Client: The target is a thioredoxin-like protein from Alicyclobacillaceae: MELTTLTQFEEAIASGHVIVEVYANWCPDCRRIEGDMPKWAEEFASQFQLYRINRDEVPEVAERYEVLGIPTFLVFENGELKNRLLSRDAKSAQQVHQFLVAAYA
The starting nanobody, numbered sequentially, is: QVQLQESGGGLVQAGGSLRLSCAASGTISSRDFIGWYRQAPGKQREWVAGIFLNGEAYYADFVKGRFTISRDNAKNTVFLQMNSLKPEDTAVYYCNRRSLDDGVPPSPWGKGTQVTVSS

The two are predicted to dock like this:
């Protein structure tokens, strides 16, 4: 669930449906949903794989995808970025969950 | 527009202490995170610690209580107190402003301040 290297990130997004939360340890909104992330990963496992990546540990991802605010959710299909949820729309667990429900609908 | 200037580096023996300063020009909002980063030769820049305007501070795991970040809002300055320094702490230290908000790019990187810890 946690991606800790750029290589792991590239392998994770390469095929299928993948959503990655870009977060930082100092992000209050990221911490607010931290407990929900493993539950959502299990809930949506038949639809997509859900990961998180720390922007301070793997800065290349935020640079590559121009992630400014956090959290940001990046939505991939077979390695191609298809959509994203910006931090202004990820202020609560309900907002994020609604996005995940709709991500591949 | 925020610009940051690092100072306070130097040469110190292992086990010693240094205090780094990050002086900001421009307005720092409650959503801004002033962070310290470091880069050793041949390595990627890595996050060390950071602090919000309200004093809430965060640290990378490798710090393990050796460093303390603080701020003086009247001087618009952030400090990094580094204790129990190890040779592996040798690096150029940079400060940088990031934001929780979309649409606010990171501040430009400065020249940094060299910290050298001799064994």
């Amino acid at each position: 669930m946690e991606l800790t290297t750029l290589t792991q990130f590239e392998e994770a997004i390469a095929s299928g449906h993948v959503i990655v939360e870009v977060y930082a340890n100092w992000c209050p909104d990221c911490r607010r949903i931290e407990g929900d992330m493993p539950k959502w990963a299990e809930e949506f496992a038949s639809q997509f794989q859900l990961y998180r990546i720390n922007r301070d540990e793997v800065p290349e991802v935020a640079e590559r995808y121009e992630v400014l605010g956090i959290p940001t959710f990046l939505v991939f299909e077979n390695g191609e970025l298809k959509n994203r949820l910006l931090s202004r729309d990820a202020k609560s667990a309900q907002q994020v969950h609604q996005f995940l429900v709709a991500a591949y609908a | 527009q925020v610009q940051l200037q690092e100072s306070g580096g130097g040469l110190v023996q292992a086990g010693g202490s240094l205090r780094l300063s990050c002086a900001a020009s421009g307005t720092i909002s409650s959503r801004d995170f002033i962070g310290w980063y470091r880069q050793a030769p041949g390595k990627q820049r890595e996050w060390v610690a950071g602090i919000f305007l309200n004093g809430e501070a965060y640290y990378a795991d490798f710090v393990k209580g050796r460093f303390t970040i603080s701020r003086d809002n009247a001087k618009n300055t952030v400090f990094l107190q580094m204790n129990s320094l190890k040779p592996e702490d040798t690096a150029v230290y940079y400060c940088n402003r990031r934001s929780l908000d979309d649409g606010v790019p990171p501040s430009p990187w400065g020249k940094g301040t060299q910290v050298t810890v001799s064994s």
Where do they meet?

Consultant: Around the target's Trp26, Cys27 and Pro28, and its loops at 55–57, 68–70 and 86–88. All structures and effects here are computed, not measured.

Client: Round one is Phe52Leu, in the binder's CDR2. The phenylalanine rests against target Trp26.

Consultant: Affinity is expected to stay about level. Leucine also meets Trp26, so either hydrophobic side chain seems adequate. We keep the starting design.

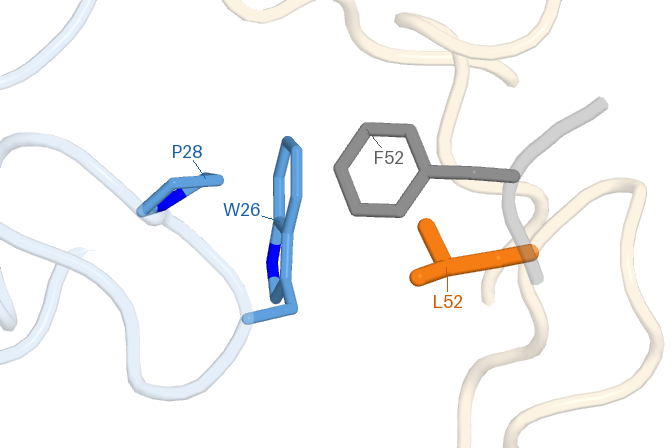
Phe52Leu beside target Trp26 and Pro28, with the old side chain gray, the new orange and target residues blue. In every panel, a dashed line is a polar contact in that particular model; the text counts only contacts that most of the models share.

Client: And Leu100Glu, in CDR3? The leucine nestles against target Trp26, Cys27, Pro28 and Ile70.

Consultant: That is expected to reduce affinity sharply. No reliable binding arrangement emerges, perhaps because a charge is costly to bury in this nonpolar patch.

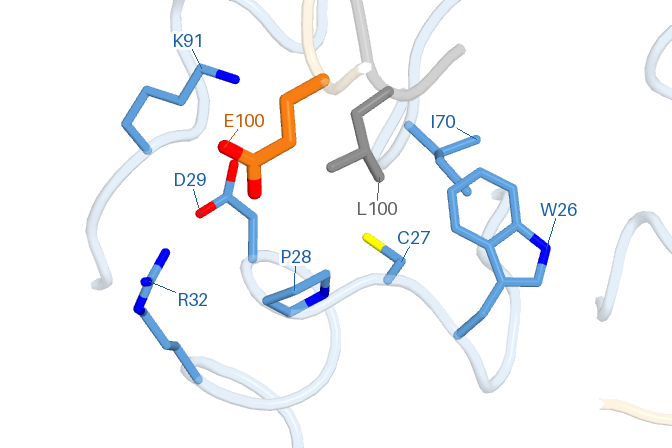
Leu100Glu with target Trp26, Cys27, Pro28 and Ile70.

Client: What about Phe52Tyr with Asp101Ser? Phe52 contacts target Trp26, while CDR3's Asp101 grazes target Leu68, Gly69, Ser87 and Lys91.

Consultant: The pair is expected to enhance affinity and becomes the working design. Tyrosine hydrogen-bonds to Trp26's backbone, and serine only brushes Leu68 and Gly69. The new bond may help, but this round cannot divide the credit.

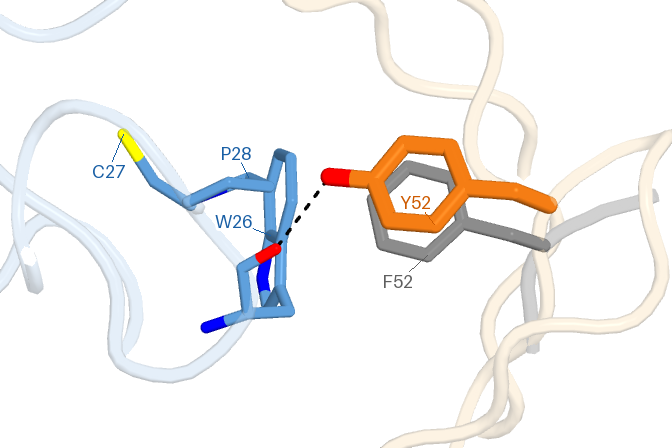
Phe52Tyr beside target Trp26, Cys27 and Pro28.

Client: Next come Asp102Leu and Gly103Val, in CDR3. Asp102 hydrogen-bonds to target Ser87 and Arg88 and forms a salt bridge with Arg88; Gly103 skims target Leu68.

Consultant: Together they are expected to reduce affinity. The binder shifts, putting Leu102 against target Arg55 and residues 67–70, with valine still skimming Leu68. Losing the aspartate's polar bonds is a plausible cause.

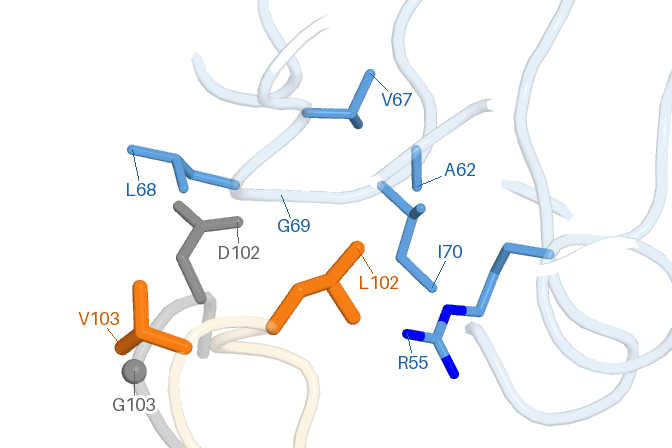
Asp102Leu and Gly103Val near target Arg55, Leu68 and Ile70, with the old binder overlaid on the new pose.

Client: What does Gly103Asp do, at that same glancing contact with Leu68?

Consultant: It is expected to enhance affinity, so it joins the working design. Aspartate hardly touches the target, but binder Ser101 gains a backbone hydrogen bond to target Gly69. Replacing flexible glycine may steady the loop.

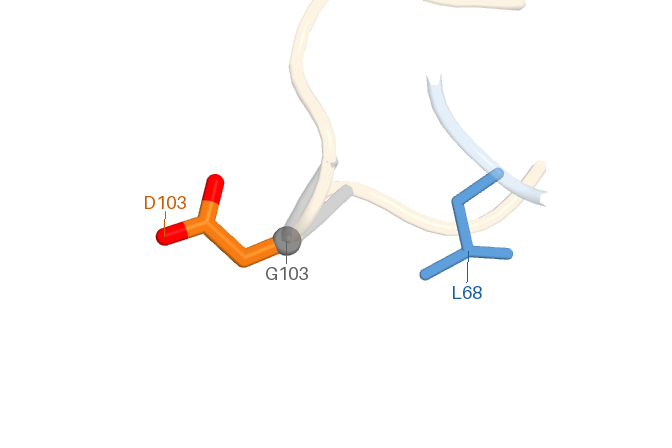
Gly103Asp beside target Leu68.

Client: How about Leu100Gln, where leucine lies against target Trp26, Cys27 and Pro28?

Consultant: We expect it to reduce affinity. Glutamine hydrogen-bonds to target Asp29 but gives up that packing, apparently a poor trade.

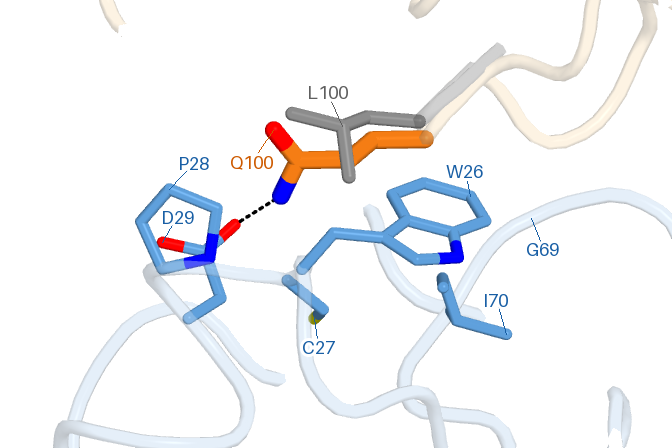
Leu100Gln with target Trp26, Cys27, Pro28 and Asp29.

Client: And Ser101Asp? The serine's backbone bonds to target Gly69.

Consultant: This reversal is expected to reduce affinity. The bond disappears and aspartate makes only faint contacts, suggesting that serine contributes in its own right, perhaps through loop shape.

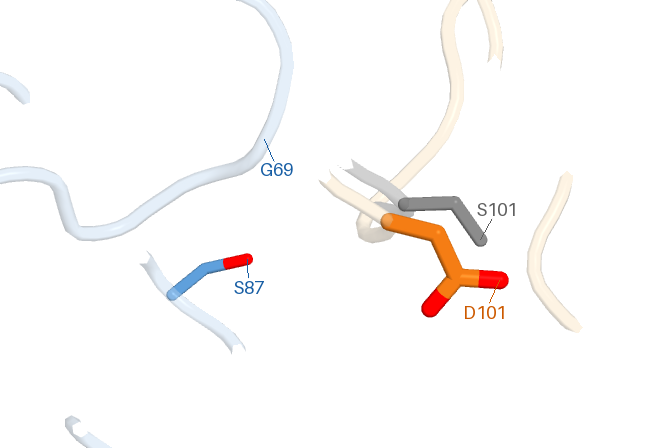
Ser101Asp near target Gly69 and Ser87.

Client: Now Tyr52Leu. The tyrosine bonds to target Trp26's backbone and leans on Pro28.

Consultant: It is expected to reduce affinity greatly. Leucine touches Trp26 but loses both those interactions. Since leucine and phenylalanine earlier came out alike, tyrosine's hydroxyl probably matters.

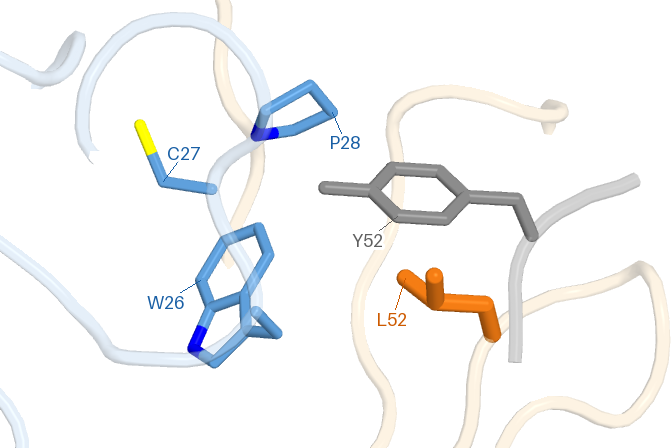
Tyr52Leu beside target Trp26, Cys27 and Pro28.

Client: What of Phe33Met, in CDR1? The ring sits against target Trp26.

Consultant: Methionine is expected to enhance affinity and enters the working design. It keeps that contact, and binder framework residue Gln44 gains a hydrogen bond to target Glu57's backbone. A flexible chain may fit the tryptophan more comfortably.

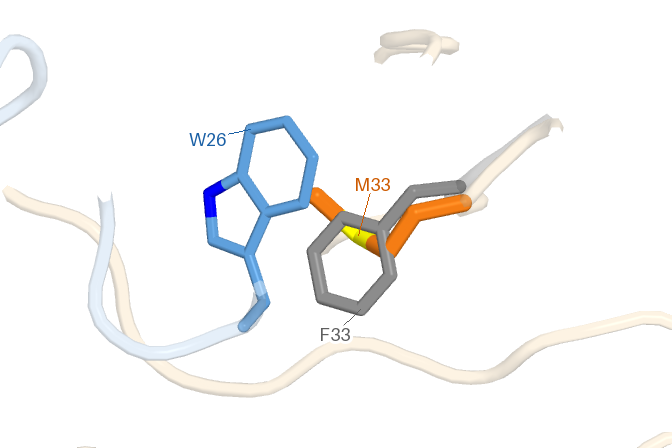
Phe33Met against target Trp26.

Client: Then Leu100Tyr, replacing the leucine against target Trp26, Cys27, Pro28 and Ile70?

Consultant: That is expected to reduce affinity substantially. Tyrosine makes a backbone bond to Ile70 but packs only against Pro28. The ring seems too bulky to settle where leucine does.

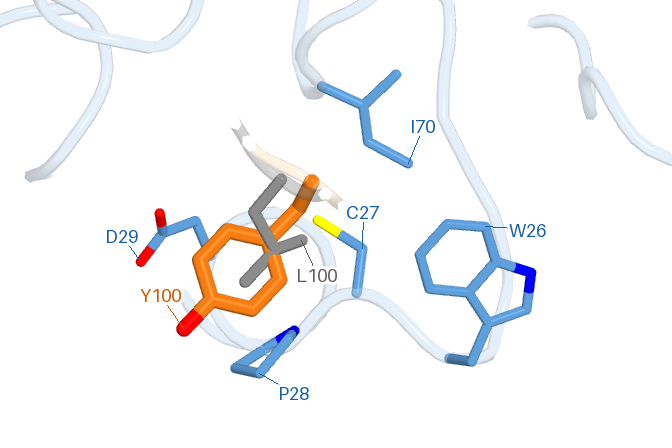
Leu100Tyr with target Trp26, Cys27, Pro28 and Ile70.

Client: And Ser107Asp, at a CDR3 position without lasting target contact?

Consultant: Expected affinity is essentially unchanged. Aspartate also stays clear of the target, which probably explains the tolerance. Serine stays.

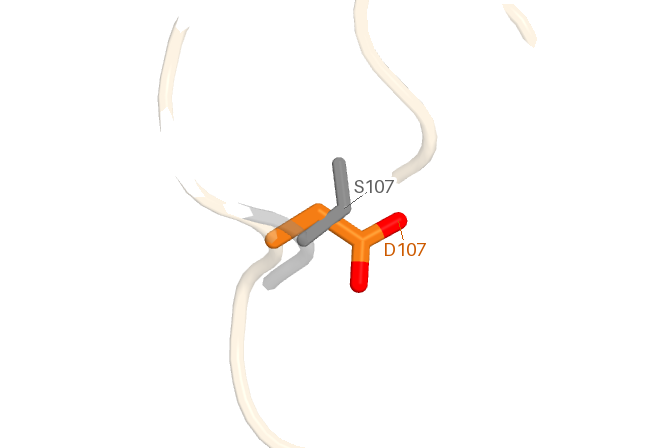
Ser107Asp, with no target residue close enough to draw.

Client: What about Asp102Trp? The aspartate fits against target residues 86–88, with its hydrogen bonds and salt bridge.

Consultant: The change is expected to reduce affinity markedly. Tryptophan lies against Leu86 and Arg88 and has a backbone bond to Ser87, but bulk apparently cannot replace the charge pairing and fuller bonding.

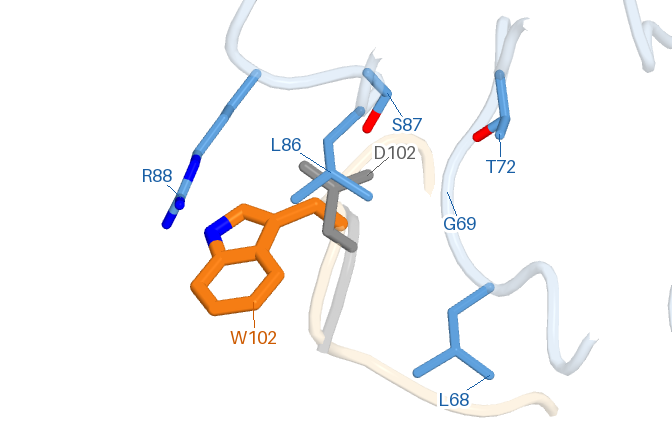
Asp102Trp beside target Leu86, Ser87 and Arg88.

Client: Next, Leu100Phe with Pro106Tyr, both in CDR3. Leu100 fills its patch by target Trp26; Pro106 grazes target Arg55 and Leu68.

Consultant: They are expected to reduce affinity by a wide margin. Tyr106 packs against Arg55 and hydrogen-bonds to it, but Phe100 retains only Pro28 as a packing partner. That echoes tyrosine at 100, though neither change is isolated.

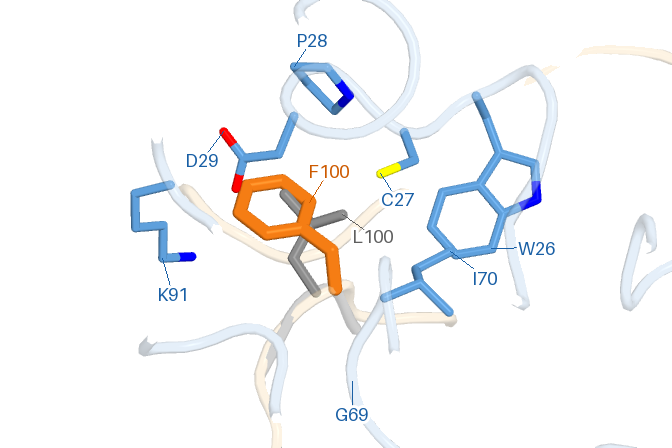
Leu100Phe with target Trp26, Cys27, Pro28 and Ile70.

Client: And Tyr58Gly with Asp102Glu? CDR2's Tyr58 rests on target Trp26 and Arg31, and Asp102 grips target Ser87 and Arg88.

Consultant: This combination is expected to reduce affinity severely, leaving no dependable model of the complex. Removing the ring, lengthening the acid, or both could be responsible.

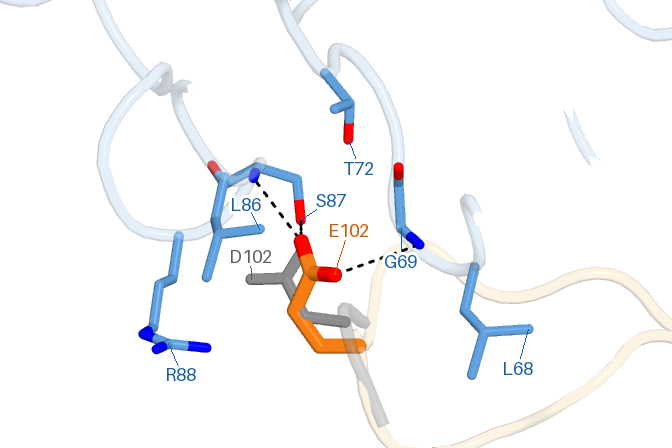
Asp102Glu near target Leu86, Ser87 and Arg88.

Client: How about Ser101Met with Asp103Val? Ser101 has its backbone bond to target Gly69, and Asp103 brushes target Leu68.

Consultant: Those are expected to reduce affinity. Both contacts persist, and binder Arg31 even gains a salt bridge to target Asp29, so the contacts don't explain the decline.

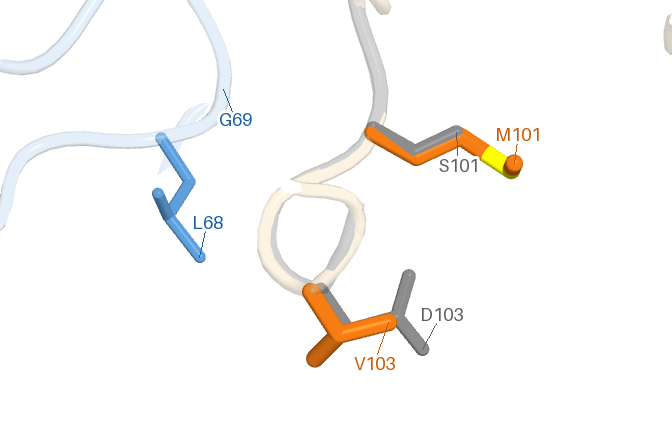
Ser101Met and Asp103Val beside target Leu68 and Gly69.

Client: What about Tyr58Met with Asp103Tyr? The old residues, respectively, lie on target Trp26 and Arg31 and skim target Leu68.

Consultant: We expect the pair to reduce affinity. Methionine keeps Trp26 but exchanges Arg31 for Pro28, while Tyr103 just grazes Leu68 and Arg88. Either the lost ring or the lost aspartate might matter.

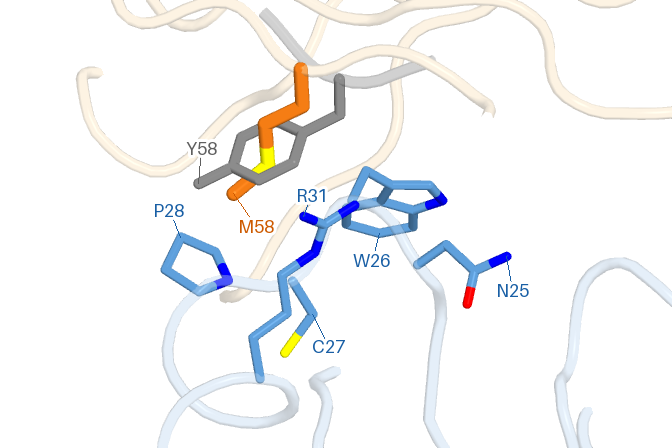
Tyr58Met near target Trp26, Pro28 and Arg31.

Client: And Met33Leu with Arg98Gly? Both old residues touch target Trp26; CDR3's Arg98 also forms a salt bridge with target Asp56, close to the like-charged target Arg55.

Consultant: They are expected to reduce affinity considerably. Leucine still meets Trp26, but glycine loses the salt bridge and nearly all contact. That seems costly, although leucine may share the blame.

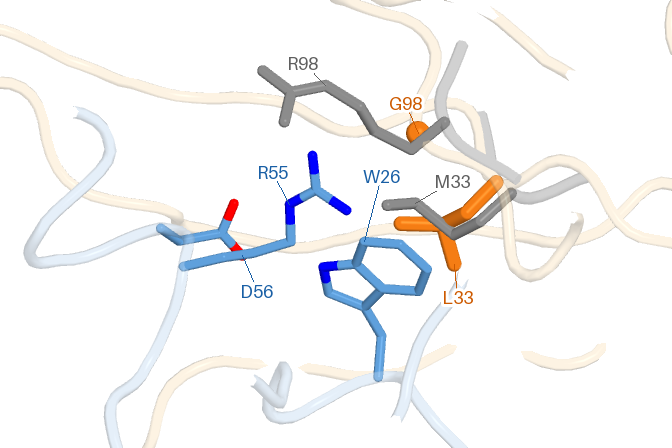
Arg98Gly and Met33Leu near target Trp26, Arg55 and Asp56.

Client: What about Met33Leu with Ser101Asp, at the contacts with target Trp26 and Gly69?

Consultant: This pairing is expected to reduce affinity strongly. Both contacts survive, but binder Tyr52 leaves target Pro28 and binder Gln44 swaps its bond from target Glu57 to Glu60. Ser101Asp alone was milder in an earlier design, hinting that leucine adds a penalty.

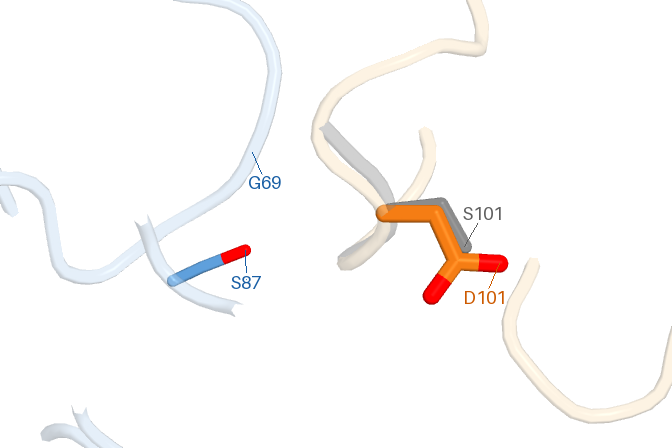
Ser101Asp near target Gly69 and Ser87.

Client: Which design comes out best?

Consultant: The one carrying Phe33Met, Phe52Tyr, Asp101Ser and Gly103Asp. It has a confidently modelled interface and is expected to enhance affinity greatly over the start: QVQLQESGGGLVQAGGSLRLSCAASGTISSRDMIGWYRQAPGKQREWVAGIYLNGEAYYADFVKGRFTISRDNAKNTVFLQMNSLKPEDTAVYYCNRRSLSDDVPPSPWGKGTQVTVSS

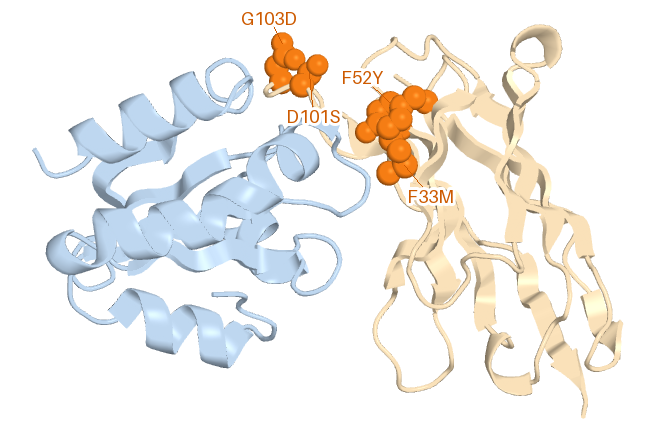
The final complex, target pale blue and binder pale orange, with side chains that differ from the start as orange spheres.

Client: So what does this target want?

Consultant: The predictions favor surrounding its Trp26 with binder Met33, Trp47, Tyr58 and Arg98, plus a tyrosine at 52 to bond with Trp26's backbone. Arg98 also pairs with target Asp56, though positions 47, 58 and 98 are never changed alone.

In CDR3, they favor leucine at 100 for the nonpolar patch, small serine at 101 beside target Gly69, and aspartate at 102 for target Ser87 and Arg88. Aspartate also suits 103, despite little direct contact. They argue against polar or aromatic side chains at 100, large hydrophobic ones at 102, aspartate at 101, and giving up tyrosine at 52.